Student: The target is a muconolactone isomerase domain-containing protein from the Bacteroidota/Chlorobiota group.

Target sequence: MASPQLYMAELDLPVPFTQEFISLIPAQRLAIGKLMTAGAVLSISVAADRSKAWTIISAKSEEQAREIISKFPISNMIRYTLRPLFVHETVDMGLPKMSMN

Starting minibinder: SEKSFLELFNEYADEAFNLPYLTPEEKIEFVDYMIEDAEKYAGDNEENRRDIEEAKELAERLKSEEDVDEQIELVIEIMQILLRLVQRISQ

Co-folded model of the target and the binder:
Amino acid sequence: MASPQLYMAELDLPVPFTQEFISLIPAQRLAIGKLMTAGAVLSISVAADRSKAWTIISAKSEEQAREIISKFPISNMIRYTLRPLFVHETVDMGLPKMSMN
Amino acid sequence: SEKSFLELFNEYADEAFNLPYLTPEEKIEFVDYMIEDAEKYAGDNEENRRDIEEAKELAERLKSEEDVDEQIELVIEIMQILLRLVQRISQ
Repeated sequence: MASPQLYMAELDLPVPFTQEFISLIPAQRLAIGKLMTAGAVLSISVAADRSKAWTIISAKSEEQAREIISKFPISNMIRYTLRPLFVHETVDMGLPKMSMN
Repeated sequence: SEKSFLELFNEYADEAFNLPYLTPEEKIEFVDYMIEDAEKYAGDNEENRRDIEEAKELAERLKSEEDVDEQIELVIEIMQILLRLVQRISQ
């Protein structure tokens, strides 16, 4: 079985948000949280202008990473790119809190 | 007015993004705010009033729910109900 690889997913969020997209955000946050608990997602970041999100996905292949994204509640409303990561390094400070600004 | 409508969308989006970090009380305030806004547009339509009542019942359940994931599930249900109502009155 191949070892997991890390992929940076850059998601283009559809600003300005429609009512439909906004109604999916809670489900998206829950899904990401479960994936983080399972170790399939290592991080999530959202731009201050809400136009982009970045998530690091642990998957066996790019195809598996795409399948994980395809199951996001918001998957039909976003576009994204994937880039395999050679190095990923972070400080050990616990879970970061999103900016509330 | 149109500006008030746009402000509603912005407030919902920001709170929805921060749901995992909201306290139980903040989640309750969020859903109460959404229901209050929806009530402004519900009028006398029976379907709209029924949606509001269902959303309020879920909001009451949220007040006693201690599990964070279940709290978020309740918020999801409330938002889906209110989205149907808002879309119906926007047509």

Tutor: All structures and binding effects here are computed predictions, not measurements.

Student: The first candidate is Asp14Met, in the binder's helix 1, where Asp14 forms a salt bridge with target Arg50. Is it predicted to bind more or less avidly than the starting design, our reference?

Tutor: Less avidly, with no reliable pose. Methionine is uncharged, so losing the salt bridge is a plausible cause.

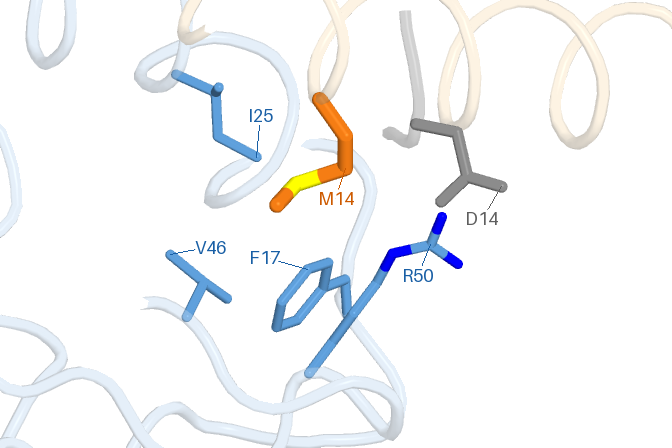
Asp14Met near target Phe17, Ile25, Val46 and Arg50, with the old side chain gray, the new one orange and target residues blue. Dashes in these pictures mark polar contacts in a single prediction; the text goes by what most predictions agree on, which may be fewer bonds.

Student: Binder Tyr12 in helix 1 grazes target Ile22, and Glu73 in helix 4 rests against target Leu30. If the reference acquires Tyr12Asp and Glu73Asp, which way does predicted binding move?

Tutor: Sharply downward, and the docking becomes uncertain. Aspartate offers little nonpolar surface to such residues, though either change could be responsible.

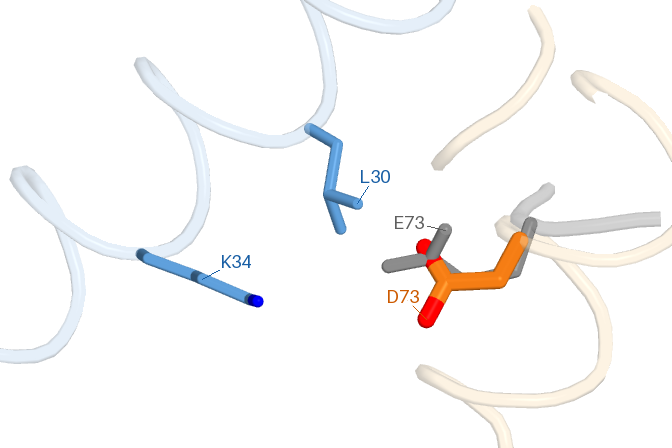
Glu73Asp with target Leu30 and Lys34.

Student: Now Phe17Leu with Leu83Phe. The binder's Phe17 contacts the target's Phe17, Ile25, Val46 and Met98, and has a backbone hydrogen bond with Arg29. Binder Leu83 meets target Gln19, Glu20 and Ser23. Tighter or looser?

Tutor: Much looser in the prediction, with no dependable placement. Leucine may underfill one site, or phenylalanine may crowd the other.

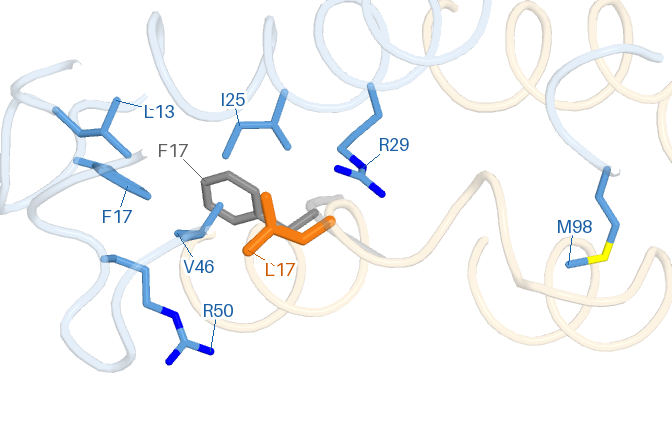
Phe17Leu among target Phe17, Ile25, Arg29, Val46 and Met98.

Student: Does Phe17Ala alone, at that same binder position, bind more or less avidly?

Tutor: Far less avidly, by prediction, and no convincing complex forms. This isolates the position: a methyl group probably cannot replace the ring against that hydrophobic patch.

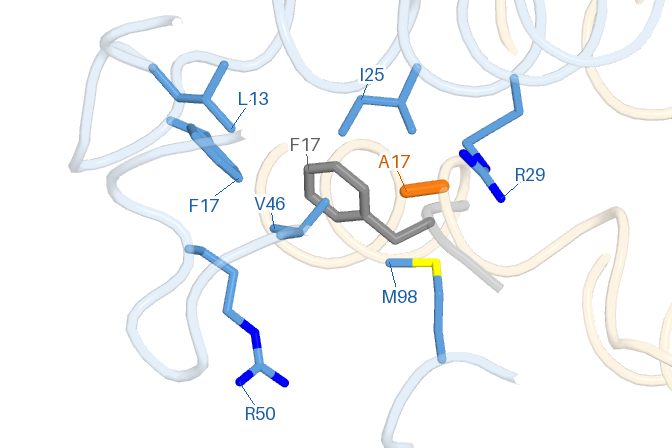
Phe17Ala, laid onto the reference pose, near target Phe17, Ile25, Val46 and Met98.

Student: Binder Ala16 sits against target Ile25 and Pro26, and binder Tyr21 against target Lys97 and Met98. Where would Ala16Ser with Tyr21Gln send binding?

Tutor: Downward, most likely, and the pose is unresolved. Both changes make packing side chains more polar, which may explain it, but their effects cannot be separated.

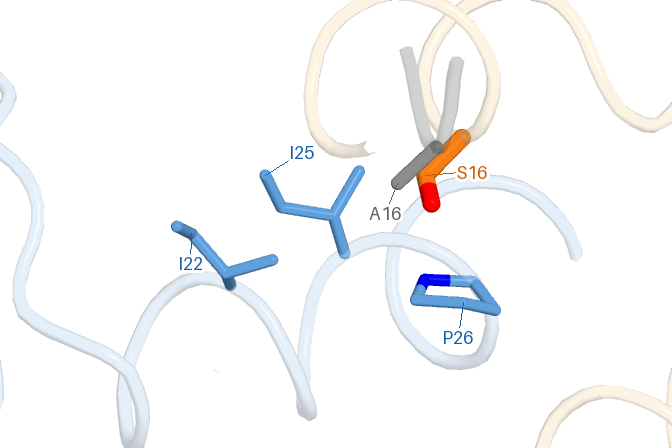
Ala16Ser beside target Ile22, Ile25 and Pro26.

Student: Next is Asp14Met with Leu22Tyr. Binder Asp14 pairs with target Arg50, while Leu22, in a binder loop, has no lasting target contact. Tighter or looser?

Tutor: Much tighter, as modelled, so this becomes the reference. The pose shifts and Met14 lies against target Phe17 and Arg50. Binder Asn10 gains a hydrogen bond to target Gln19, Ala13 reaches target Pro26, and Ala16 reaches target Arg29. Binder Phe9 loses target Gln19 and Ile22, and Ala13 also leaves Ile22.

Tyr22 makes no steady target contact either. Since Asp14Met alone fared worse, the tyrosine may indirectly favor a pose that suits methionine, but it is never tested alone.

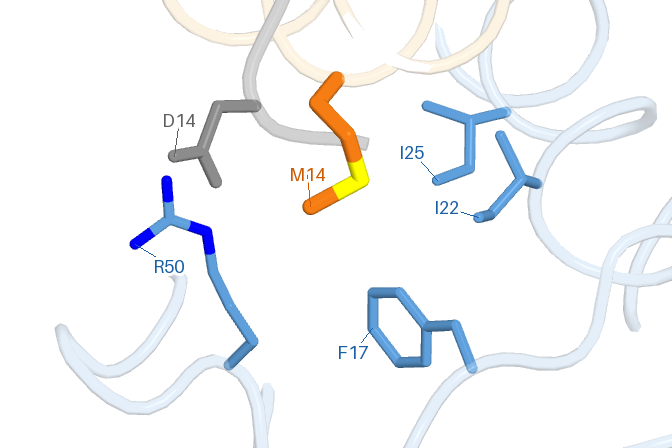
Asp14Met with target Phe17, Ile22, Ile25 and Arg50.

Student: In this reference, binder Leu6 in helix 1 leans on target Gln19. Is Leu6Ser more or less avid?

Tutor: The prediction is far less avid. Ser6 only brushes Gln19, so leucine's reach and nonpolar bulk appear to matter.

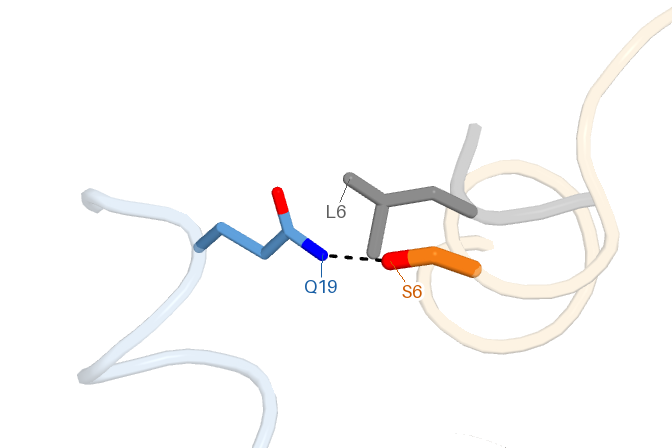
Leu6Ser beside target Gln19.

Student: Suppose binder Glu73, which lies against target Leu30, undergoes Glu73Tyr. Which way does binding go?

Tutor: Steeply downward, the prediction says, with no trustworthy pose. A ring might seem to suit leucine, but perhaps it is too bulky here, or glutamate's charge matters.

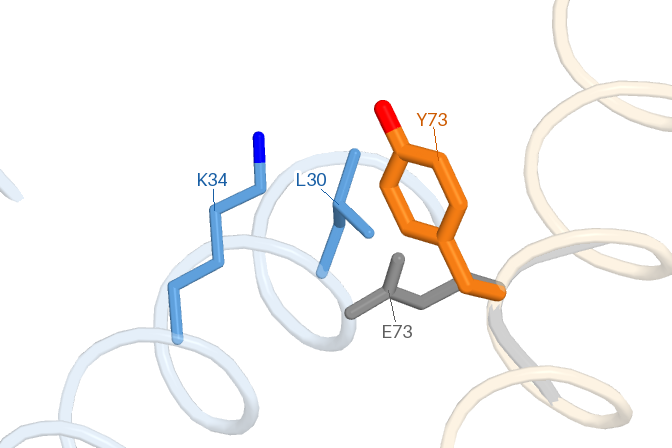
Glu73Tyr, laid onto the reference pose, near target Leu30 and Lys34.

Student: Binder Met14 contacts target Phe17 and Arg50. Tighter or looser after Met14Glu?

Tutor: Predicted to be much looser, without a settled pose. Aspartate beat methionine in the starting design, so the preference seems to depend on context. In the shifted pose, a charge may sit poorly against the target's Phe17.

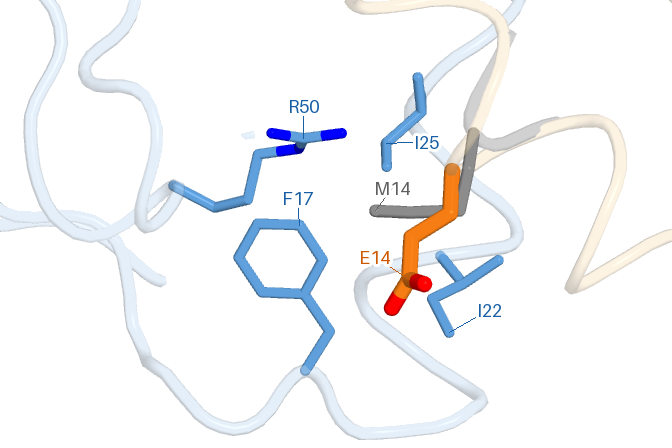
Met14Glu near target Phe17, Ile22, Ile25 and Arg50.

Student: In helix 4, binder Met79 touches target Pro26, and Gln80 skims target Ala27 and Leu30. Is Met79Tyr with Gln80Val more or less avid?

Tutor: Far less avid, as computed, and the binder finds no clear placement. Tyrosine may fit less readily than flexible methionine, and valine is less comfortable in helices; either could contribute.

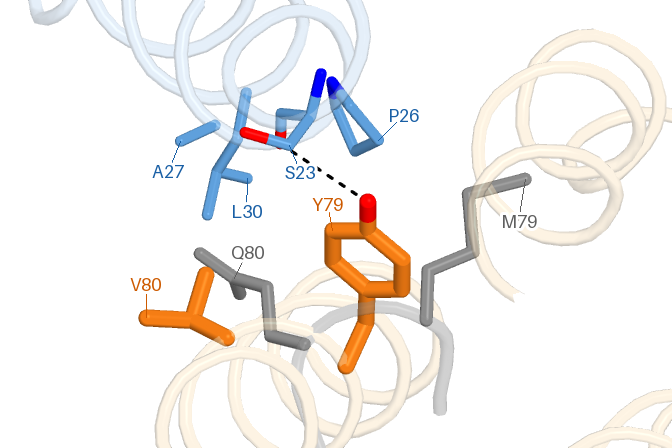
Met79Tyr and Gln80Val with target Ser23, Pro26, Ala27 and Leu30.

Student: Binder Phe17 now lies against target Ile25, Gln28 and Arg29. Which direction would Phe17Ser take binding?

Tutor: Far downward, most likely, with the docking in doubt. Small, polar serine presumably cannot cover the surface that the ring does.

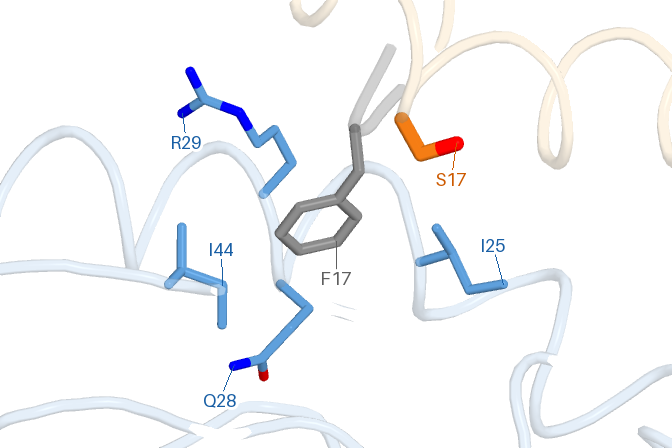
Phe17Ser, laid onto the reference pose, near target Ile25, Gln28, Arg29 and Ile44.

Student: Binder Asn10 hydrogen-bonds to target Gln19 and touches Ile22, while binder Ala16 meets target Arg29. Tighter or looser after Asn10Gln with Ala16Asp?

Tutor: Much looser is the prediction, and no firm pose emerges. Aspartate could in principle pair with arginine, but may be too polar for this spot. The longer glutamine could also disturb the hydrogen bond.

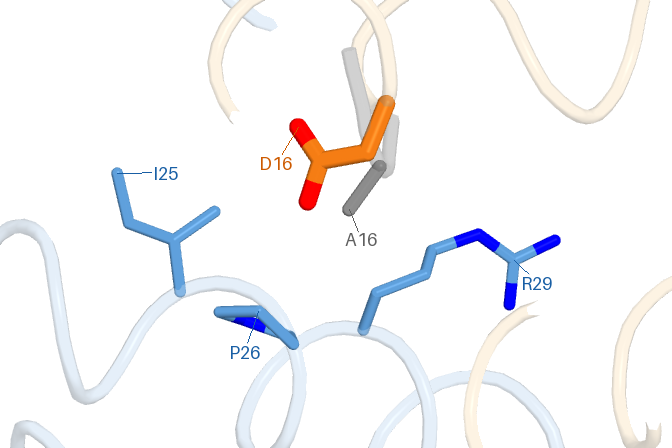
Ala16Asp, laid onto the reference pose, near target Ile25, Pro26 and Arg29.

Student: Binder Pro20 in helix 1 and Ile72 in helix 4 each just graze target Arg29. Does Pro20Tyr with Ile72Trp bind more or less avidly?

Tutor: Far less avidly in the model. Tyr20 makes no lasting contact. Trp72 does settle against Arg29, but binder Ala16 and Phe17 both lose that residue. The tryptophan may displace more useful contacts, though removing proline could also alter the backbone.

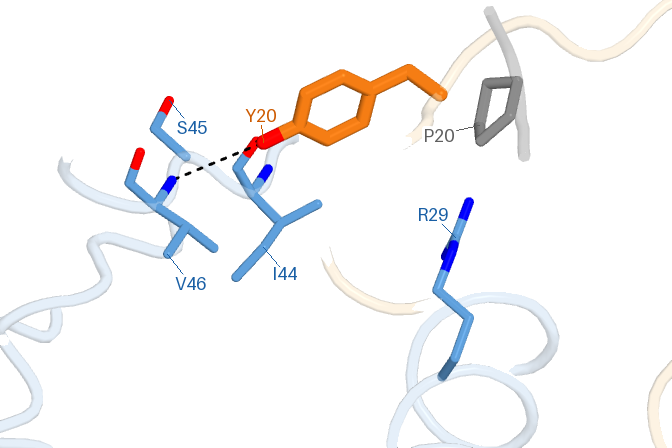
Pro20Tyr near target Arg29, Ile44, Ser45 and Val46.

Student: Take Asn10Glu, replacing the binder asparagine that contacts target Gln19 and Ile22. Where would binding move?

Tutor: Upward, most likely, and this is the new reference. Glu10 forms a salt bridge with target Arg50 and lies against target Phe17 and Ile22. The pose shifts again: binder Leu6 and Phe9 gain target Ile22, Phe9 also gains Pro26, and binder Phe17 leaves target Ile25. Glutamate's length and charge probably let it engage Arg50 while Met14 stays in place, outweighing the lost Gln19 hydrogen bond.

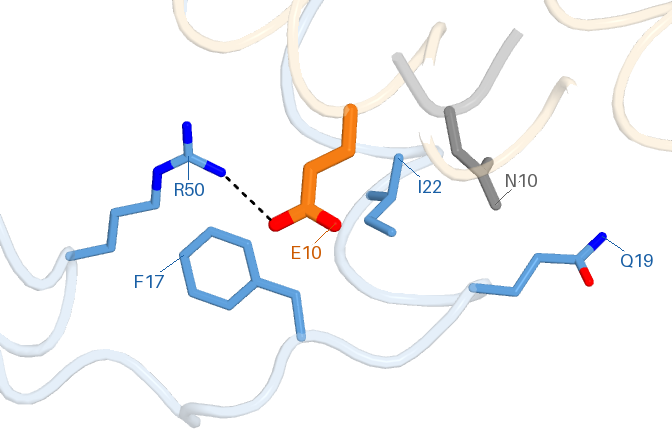
Asn10Glu with target Phe17, Gln19, Ile22 and Arg50.

Student: Here binder Phe17 rests on target Arg29 and Ile44. Tighter or looser after Phe17Ala?

Tutor: Much looser, by prediction, with no credible pose. The ring's partners have changed, yet its bulk still seems necessary.

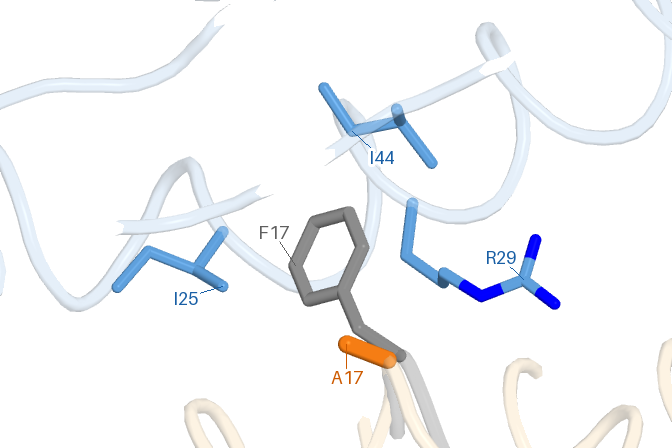
Phe17Ala, laid onto the reference pose, near target Ile25, Arg29 and Ile44.

Student: Binder Tyr41, in helix 2, has no regular contact with the target. Is Tyr41Leu more or less avid?

Tutor: Far less avid, as predicted. Leu41 makes no steady contact either, while binder Phe9 loses target Pro26. Direct contacts do not explain so large a drop; Tyr41 may support the binder's own shape.

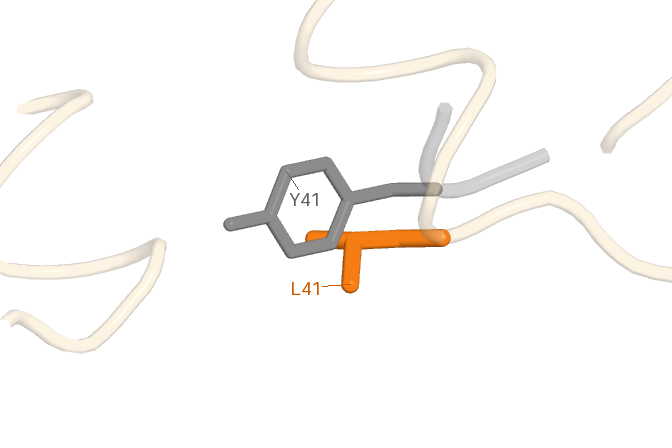
Tyr41Leu, with no target residue close enough to be drawn.

Student: Binder Leu19 has no stable target contact, and Phe30 in helix 2 touches target Met100. With Leu19Ile and Phe30Ser, which way does binding move?

Tutor: Strongly downward in the prediction, leaving the pose uncertain. Serine may forfeit the hydrophobic contact with Met100, but isoleucine could also upset the binder's internal packing.

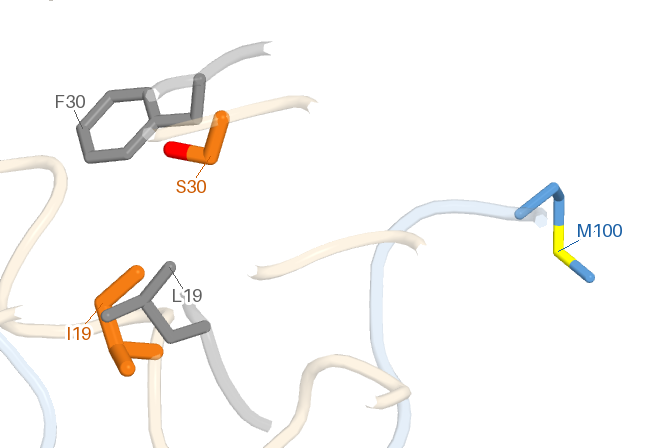
Phe30Ser and Leu19Ile, with target Met100.

Student: Binder Gln87, in helix 4, lightly touches target Gln19 and Ser23. Tighter or looser after Gln87Lys?

Tutor: Neither, really: predicted binding is about the same, and the reference stays. Lys87 brushes the same two residues, suggesting that this peripheral position accepts either long polar side chain.

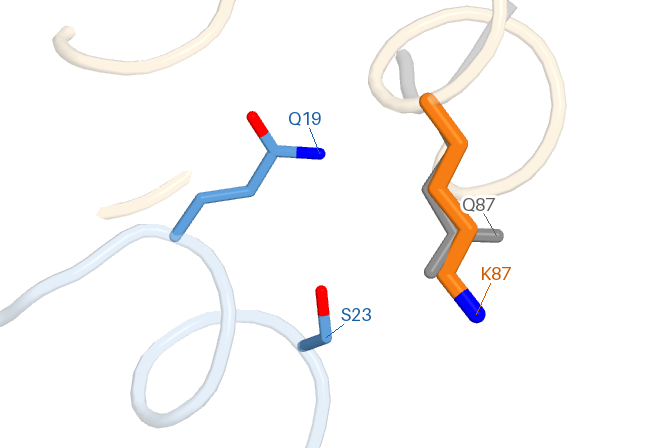
Gln87Lys beside target Gln19 and Ser23.

Student: Combine Phe17Ala with Gln87Lys, replacing the ring on target Arg29 and Ile44 and the glutamine near target Gln19 and Ser23. More or less avid?

Tutor: Far less avid, as computed, with no reliable docking. Given the single changes, losing the ring is the likely cause, and lysine does not compensate.

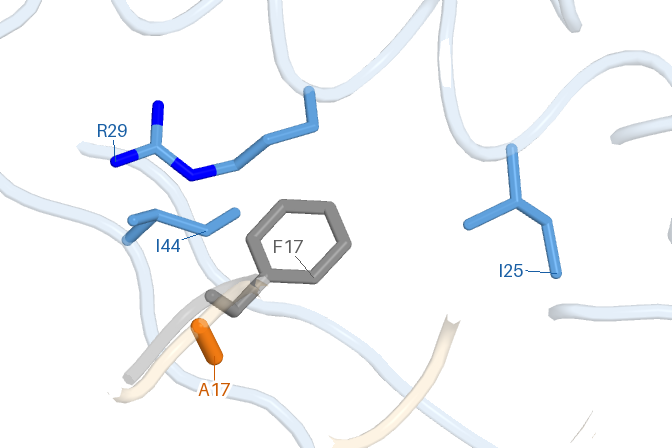
Phe17Ala, laid onto the reference pose, near target Ile25, Arg29 and Ile44.

Student: Which design is best overall?

Tutor: The one carrying Asn10Glu, Asp14Met and Leu22Tyr. It has a confidently modelled interface and is predicted to bind far better than the start.

Final sequence: SEKSFLELFEEYAMEAFNLPYYTPEEKIEFVDYMIEDAEKYAGDNEENRRDIEEAKELAERLKSEEDVDEQIELVIEIMQILLRLVQRISQ

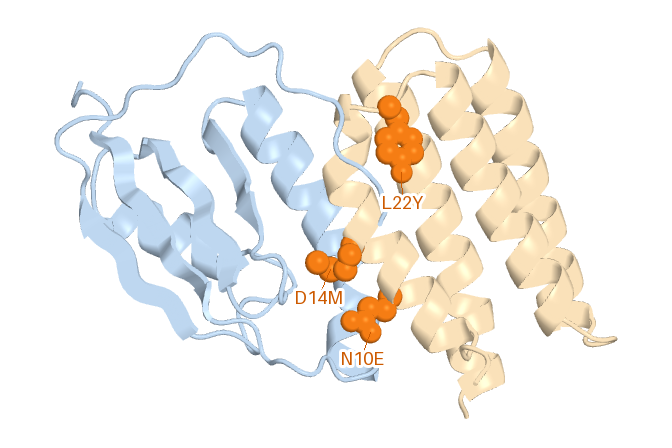
The whole final complex, with the target pale blue, the binder pale orange and side chains that differ from the start as orange spheres.

Student: What does this target want from a binder?

Tutor: The predictions favor covering the target helix from Gln19 to Leu30 with largely nonpolar side chains: binder Leu6, Phe9 and Ala13 from helix 1, and Ile76, Met79 and Leu83 from helix 4. Position 17 needs bulk, with phenylalanine lying on target Arg29 and Ile44 and little Ala16 beside it. Around target Phe17 and Arg50, they favor methionine at 14, adopted together with Tyr22, and glutamate at 10, which joins binder Glu11 in salt bridges to Arg50. Further contacts link binder Glu73 to target Leu30, Glu26 to target Lys97, and Phe30 to target Met100.

They argue against shrinking binder Leu6 or Phe17, putting glutamate at 14 in the shifted pose, or placing tyrosine at 73. Crowding target Arg29 with large rings also looks risky, though that evidence comes from paired changes. Finally, they favor keeping binder Tyr41, even though it makes no steady contact with the target.